The target was a polymerase nucleotidyl transferase domain-containing protein from Cyanobacteriota.

Target sequence: MNYLGSSTLTAQIPIAHGLMISGESLKKICQHWQIVELSLFGSILREDFNVDSDIDVLVEFAAAARITFFDLDVIEQQLSQLFNRPVDVVTKPAIQQSHNPIRRQNILANSKVIYEQR

Starting minibinder sequence: RPLTRREKRRRLRNLKRRVVKHFMKLLFANPNGLEIVQANLERTRRDKAAKPDPAQKEVFKILQEIYEEAKKAAAQ

Here is the predicted structure of the unmutated complex.
């Protein structure tokens, strides 16, 4: 469907609660930082999400990526601009190795993938 | 347009808060937290040497201090 490519503005993807984001901008951010999977979790996926809620995102980087703590800050700011709301970035290794097994299982089982490289 | 002194201080404070947040999450949420953050600090040191940034240098010093205190505590 090549009309989808020529209408990148129609690449607005529905997230939840009426939020729409540019799919092309999300893809550019993820490709630049070597993010292979980006998922939503937390209140954005529930009915208690409101105007004061941050957006929780779970990111997985390519194994070869060399992401510093300062890079994570830039990614968080870029995603916050994209969502027009504060975004809290959590990395997949940090969740998978968490000492809290209930939180780990809830996040991994209830996340919604919105970007995947493959 | 250059930033005022007050604007520079606010940007530094906000950068510190956001970066330290990520550091603390990795350090304390993982059983190998000390090894993980040490590797990241070494990558960061090499990156900062190539791209000097005064605000990032200040935050990096704080991260190194937190790391050393955590390492000292774990060695008890």
């Amino acid at each position: 469907m090549n009309y989808l490519g020529s209408s990148t503005l129609t690449a607005q993807i529905p997230i939840a609660h009426g939020l729409m984001i540019s799919g092309e901008s999300l893809k550019k951010i993820c490709q630049h930082w070597q993010i292979v999977e980006l998922s939503l979790f937390g209140s954005i996926l529930r009915e208690d999400f409101n105007v004061d809620s941050d957006i929780d995102v779970l990111v997985e980087f390519a194994a070869a990526a060399r992401i510093t703590f300062f890079d994570l800050d830039v990614i968080e700011q870029q995603l916050s601009q994209l969502f027009n709301r504060p975004v809290d970035v959590v990395t997949k290794p940090a969740i998978q190795q968490s000492h809290n097994p209930i939180r780990r299982q809830n996040i991994l089982a209830n996340s919604k993938v919105i970007y995947e490289q493959r | 347009r250059p930033l005022t002194r007050r604007e520079k201080r606010r940007r530094l404070r906000n950068l510190k808060r956001r970066v330290v947040k990520h550091f603390m999450k990795l350090l304390f949420a993982n059983p190998n937290g000390l090894e993980i953050v040490q590797a990241n600090l070494e990558r960061t040191r090499r990156d900062k040497a190539a791209k000097p940034d005064p605000a990032q240098k200040e935050v990096f010093k704080i991260l190194q201090e937190i790391y050393e205190e955590a390492k000292k505590a774990a060695a008890q």

All structures and binding outcomes here were computed, and none was measured.

The first variant made the replacement F23Y in helix 1 of the binder, where F23 rested against the target's F69. The change left a much weaker predicted binder, which could not be placed reliably on the target. Tyrosine adds only a hydroxyl, so the site probably lacked either room or a hydrogen-bonding partner for it. The starting design remained the parent, the best design so far and the basis for the next variant.

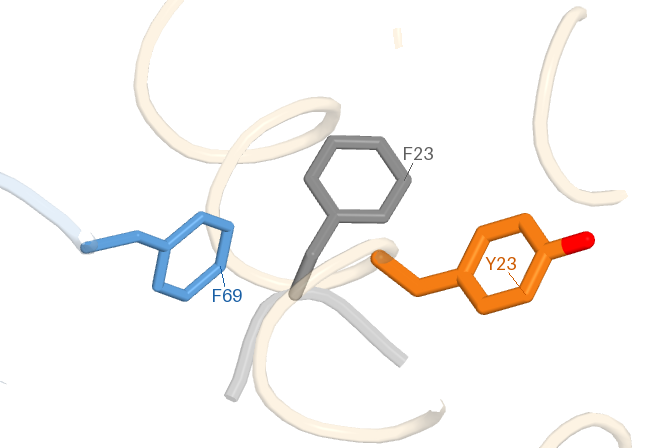
F23Y beside the target's F69, with the old side chain in gray, the new one in orange and the target in blue. Dashes in these pictures mark polar contacts in a single prediction; the text goes by what most predictions agree on, which may be fewer bonds.

A29S/V37A changed two binder helices. A29, in helix 1, only grazed the target's Q97, S98 and H99, while V37, in helix 2, leaned on its F69. This pair of replacements weakened predicted binding, and the binder's position became uncertain. Trimming valine to alanine may have removed some nonpolar cover from F69, although the serine could also have contributed.

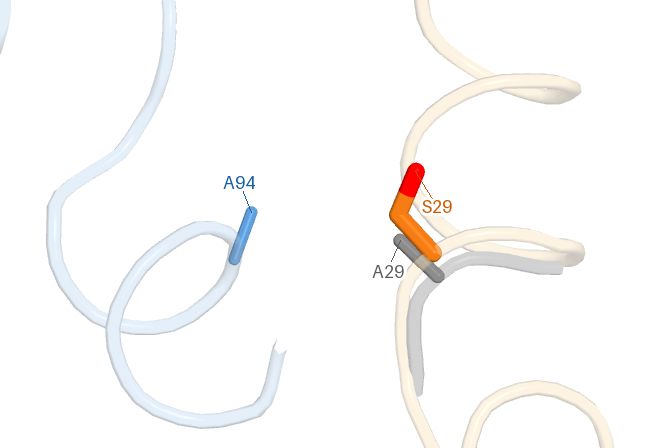
The binder's A29S replacement, shown with A94 of the target.

H22Q replaced a helix 1 histidine that lay against the target's L72 and V89 and hydrogen-bonded to its E76. The variant was predicted to lose affinity, and it gave no dependable bound structure. Glutamine can also form hydrogen bonds, so the loss suggested that the flat, rigid ring mattered, perhaps by covering the nonpolar residues while holding a polar group toward E76.

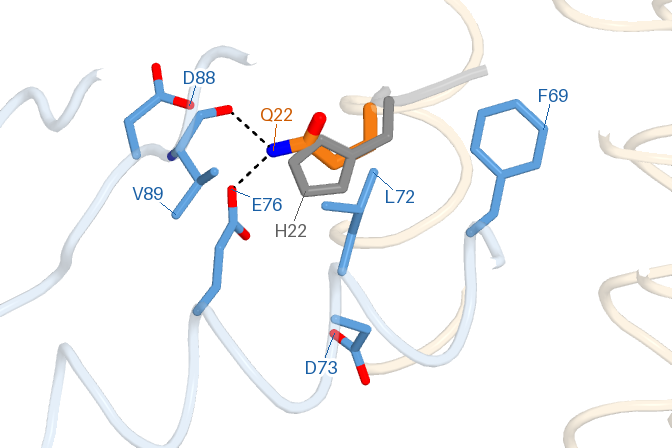
H22Q among the target's F69, L72, D73, E76, D88 and V89.

In helix 3, Q56V exchanged a glutamine that touched the target's F70 for a smaller, nonpolar residue. The prediction placed it about level with the parent. Valine kept the contact with F70, and the binder's L63 now reached that ring too. The glutamine's amide seemed dispensable, but the added contact brought no clear benefit, so the parent was kept.

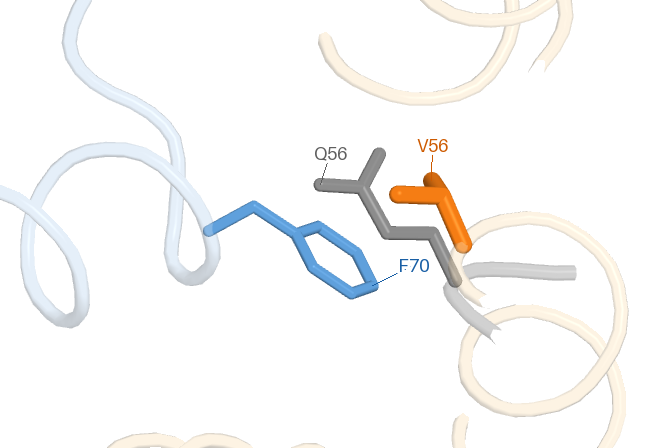
Q56V in the binder, next to the target's F70.

K21M/P31A altered a helix 1 lysine that formed salt bridges with the target's E76 and D88, along with a loop proline that sat against its H99. Together they left a weaker binder in the calculations, with no clear docking position. Methionine cannot pair with acidic side chains, and alanine restrains a loop less than proline does. Either loss could have been responsible.

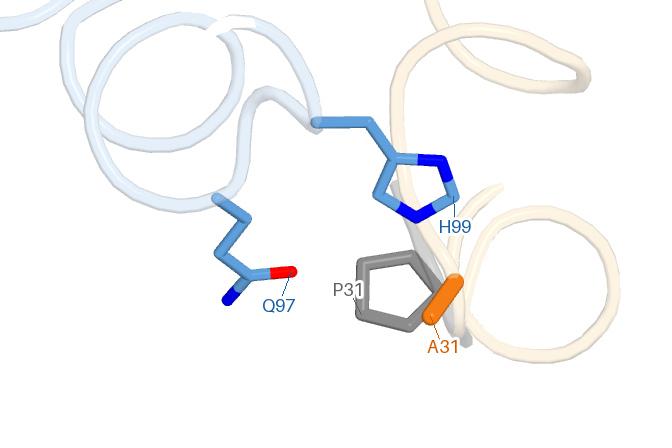
P31A near the target's Q97 and H99, with the variant overlaid on the parent's pose.

V59I added one carbon to a helix 3 valine in contact with the target's F70. This conservative replacement sharply weakened modelled binding, and no trustworthy arrangement of the complex emerged. The space between F70 and the binder's own helices may have been too tight for isoleucine, but the contacts alone did not explain so large an effect.

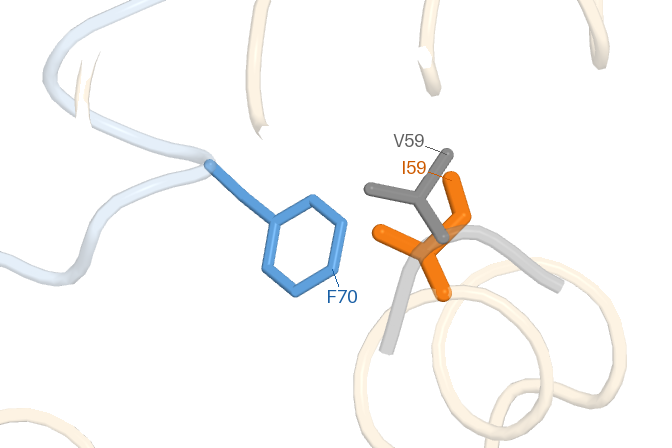
The binder's V59I replacement alongside F70 of the target.

V19Y/R43W introduced two large aromatic residues. In the parent, V19 of helix 1 nestled against the target's F70 and D73, and R43 of helix 2 lay along its R66. The variant was expected to lose a great deal of affinity, and its binding mode was unresolved. Tyrosine might have crowded the valine's site, or tryptophan might have fitted poorly against the target's loop; the two effects could not be separated.

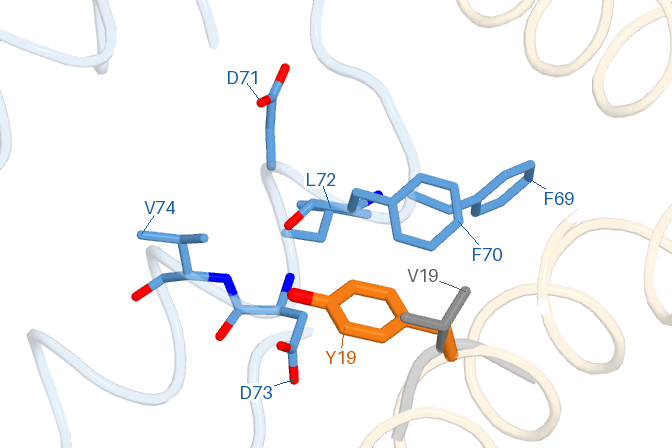
V19Y, superimposed on the parent's pose, with the target's residues F69 through V74.

F23N/Q56T put small polar residues in place of the binder's F23, which touched the target's F69, and Q56, which touched its F70. The calculation put this variant far below the parent and could not settle on a bound structure. Since position 56 had tolerated valine, which is shaped like threonine, losing the aromatic ring at 23 was the likelier cause, though neither replacement was tried alone.

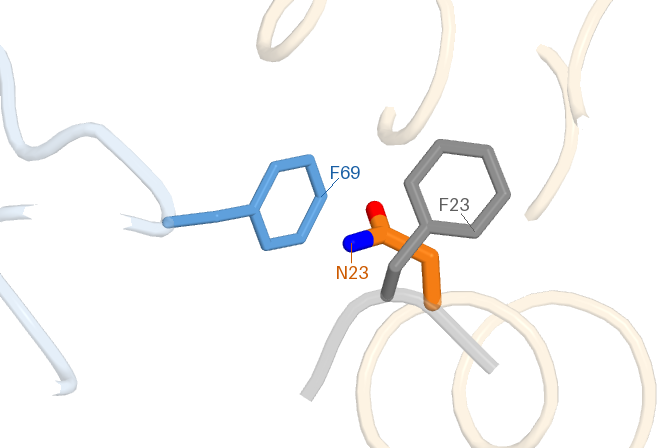
F23N and the target's F69, with the variant laid over the parent's pose.

K25R swapped one positive residue for another in helix 1, where the lysine formed a salt bridge with the target's D88. It made the design a much stronger predicted binder. Arginine kept the salt bridge and added a hydrogen bond to the backbone of the target's V89. Farther along, the binder's A29 settled against the target's A94 and made a backbone-to-backbone hydrogen bond with Q97, while the binder's N30 bonded to the backbone of the target's P93. Arginine's broad guanidinium group probably suited this strand because it could engage an acid and the neighboring backbone at once. This variant became the parent.

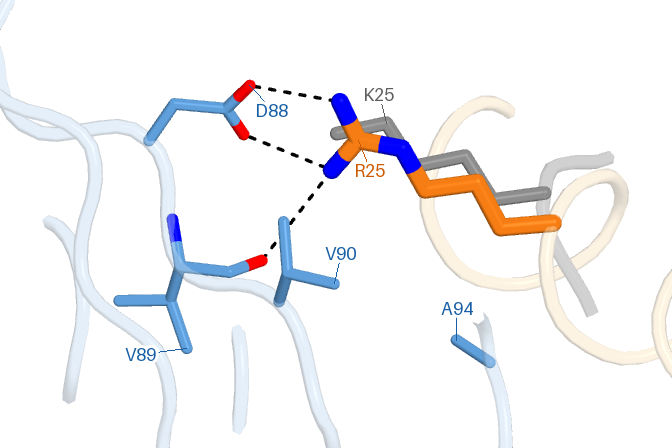
K25R with the target's D88, V89, V90 and A94.

K21Y/F23Y placed two tyrosines in helix 1, replacing the lysine paired with the target's E76 and D88 and the phenylalanine against its F69. The double replacement greatly weakened computed binding and left the binder's placement in doubt. F23Y alone had done similar harm to the starting design and might have been enough here, so the cost of removing the charge at 21 remained unknown.

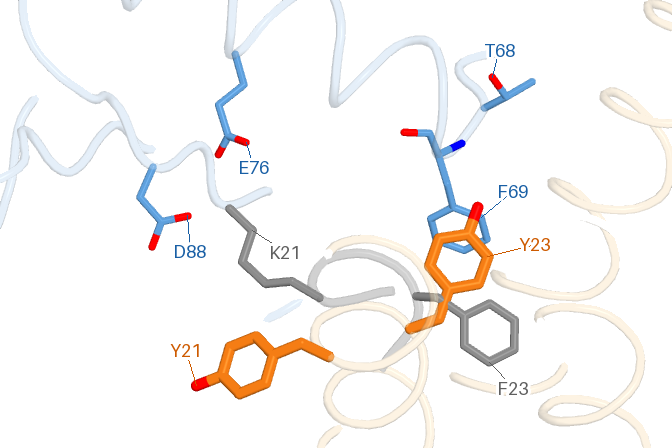
K21Y/F23Y overlaid on the parent's pose, with the target's T68, F69, E76 and D88.

K48M/V59Y changed two binder residues that both touched the target's F70 in the current parent, one from helix 2 and one from helix 3. The variant was predicted to give up much of its affinity, and no reliable complex was obtained. Crowding at 59 would fit the earlier result with isoleucine, although the loss of the lysine could also have mattered.

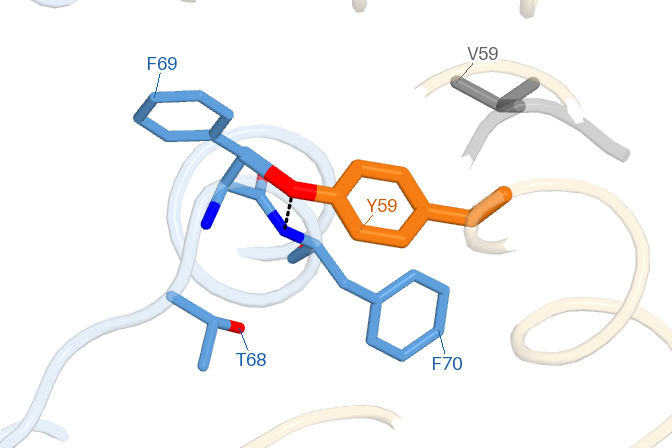
V59Y beside the target's T68, F69 and F70.

L26E/P52M replaced a helix 1 leucine that contacted the target's F69, P93 and A94, and a loop proline with no consistent contact. The prediction ranked it above the parent. E26 still lay against F69 and now hydrogen-bonded to the target's T91, while M52 reached its F70. The binder's K48 gained contact with the target's T68 and a salt bridge to D71, whereas A29 and N30 lost the contacts that had come with K25R. Glutamate may have offered both a short carbon stem and a polar tip, and flexible methionine may have helped bury F70. Neither could be credited alone, and both passed into the new parent.

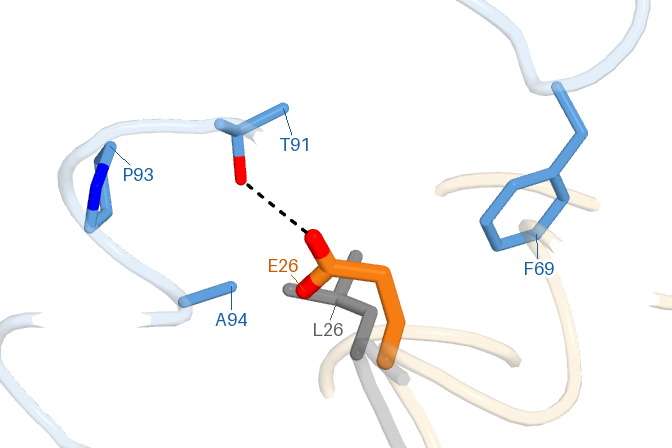
L26E among the target's F69, T91, P93 and A94.

F23R/R43K changed the binder's phenylalanine against the target's F69, plus the arginine that touched the target's R66 and by now hydrogen-bonded to the backbone of its I67. The result was a far weaker binder in the model. R23 still met F69, and K43 touched R66 and T68 but lacked the backbone bond. The binder's A29 gained a backbone hydrogen bond with the target's H99, while its R18 lost contact with the target's Q77 and its E26 lost the bond to T91. Placing a charge against F69 was plausibly costly, in line with the other polar residues tried at 23, but the lysine may have shared the blame.

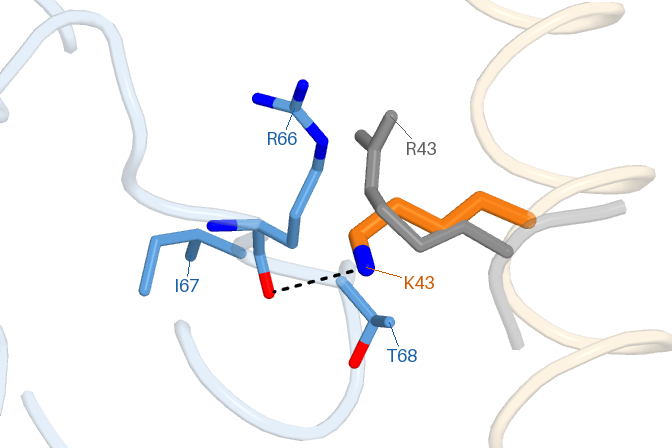
R43K next to the target's R66, I67 and T68.

N30G removed the side chain of a binder loop residue that only brushed the target's Q97 and H99. This loop replacement left predicted binding essentially as it was. Glycine stayed at the fringe of the interface, the binder's A29 regained contact with the target's A94, and its R18 lost touch with the target's Q77. The asparagine apparently contributed little, and the parent stayed unchanged.

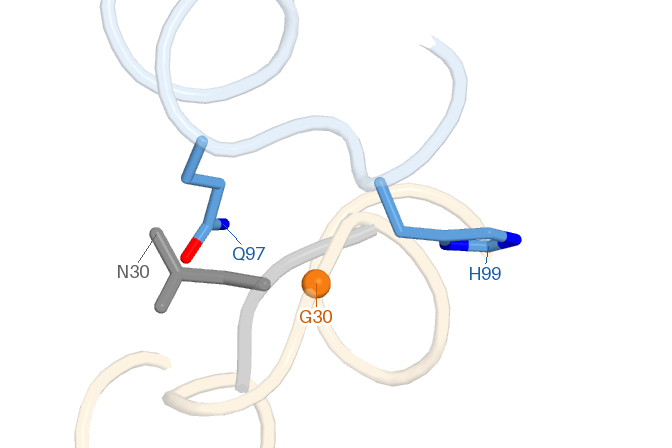
The binder's N30G replacement near the target's Q97 and H99.

V19L/N30D enlarged the helix 1 valine, which now touched the target's F69, F70 and D73, and put an acid at the loop position skimming its Q97 and H99. The variant was computed to lose affinity. L19 kept the valine's partners, D30 rested against Q97, and the binder's A29 reached the target's A94. However, the binder's R18, K48 and V59 lost their respective contacts with the target's Q77, T68 and F70. The larger leucine may have nudged the surfaces apart, though an effect of the new charge could not be excluded.

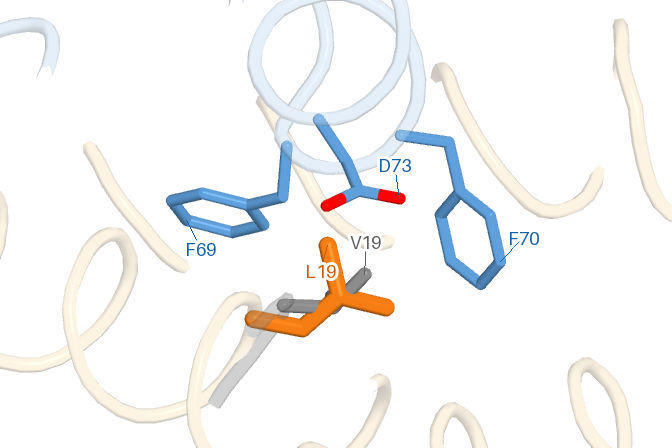
V19L with the target's F69, F70 and D73.

N30G/I36N combined the loop glycine with a replacement in helix 2. In the parent, N30 made only glancing contact with the target's Q97 and H99, and I36 scarcely reached Q97. The calculation placed the pair above the parent. G30 remained peripheral, but N36 hydrogen-bonded to Q97. The binder's A29 met the target's A94, and its E26 traded the bond to T91 for one to Q97. Because N30G alone had made little difference on the same parent, the gain probably came from I36N, which gave the target's glutamine a polar partner, although the glycine may have assisted. Both were kept.

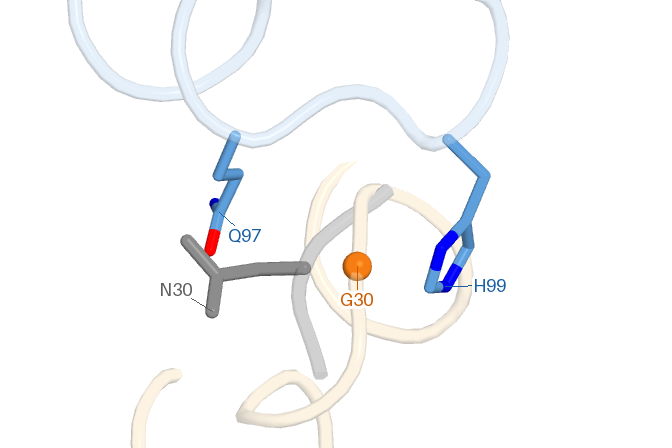
N30G in the binder's loop, shown with Q97 and H99 of the target.

The best design overall was K25R/L26E/N30G/I36N/P52M. It had a confidently modelled interface and was predicted to bind far better than the starting design.

Final sequence: RPLTRREKRRRLRNLKRRVVKHFMRELFAGPNGLENVQANLERTRRDKAAKMDPAQKEVFKILQEIYEEAKKAAAQ

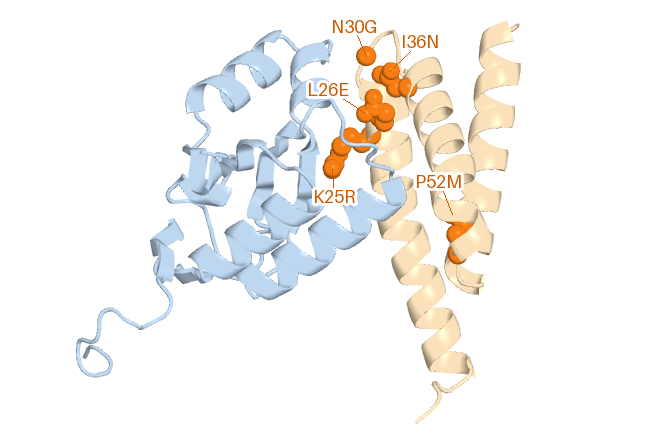
The whole final complex, with the target in pale blue, the binder in pale orange and the side chains that differ from the start as orange spheres.

For this target, the predictions favored a close-fitting, largely nonpolar surface around its F69 and F70. The binder's V19, H22, F23 and V37 helped enclose F69, while V19, T44, M52, Q56, V59 and F60 surrounded F70. Phenylalanine was preferred at 23, histidine at 22 and valine at 59, while 56 accepted either glutamine or valine. Every variant with a more polar residue at 23, a larger one at 19 or 59, or a smaller one at 37 fared worse, though the evidence for 19 and 37 came only from paired replacements.

Around that core, the predictions favored polar side chains matched to the target's acids, amides and exposed backbone. The clearest case was arginine at binder position 25, facing the target's D88 and V89, followed by asparagine at 36, facing its Q97. Glutamate at 26 and methionine at 52 were favored as a pair. The best design also kept the binder's R18, K21 and K48 opposite the target's D73, E76 and D88, and D71, respectively, and its R43 bonded to the backbone of the target's I67. Overall, the modelling favored building hydrogen bonds and salt bridges at the rim, and avoiding extra bulk or polarity at the binder's core positions 19, 23 and 59.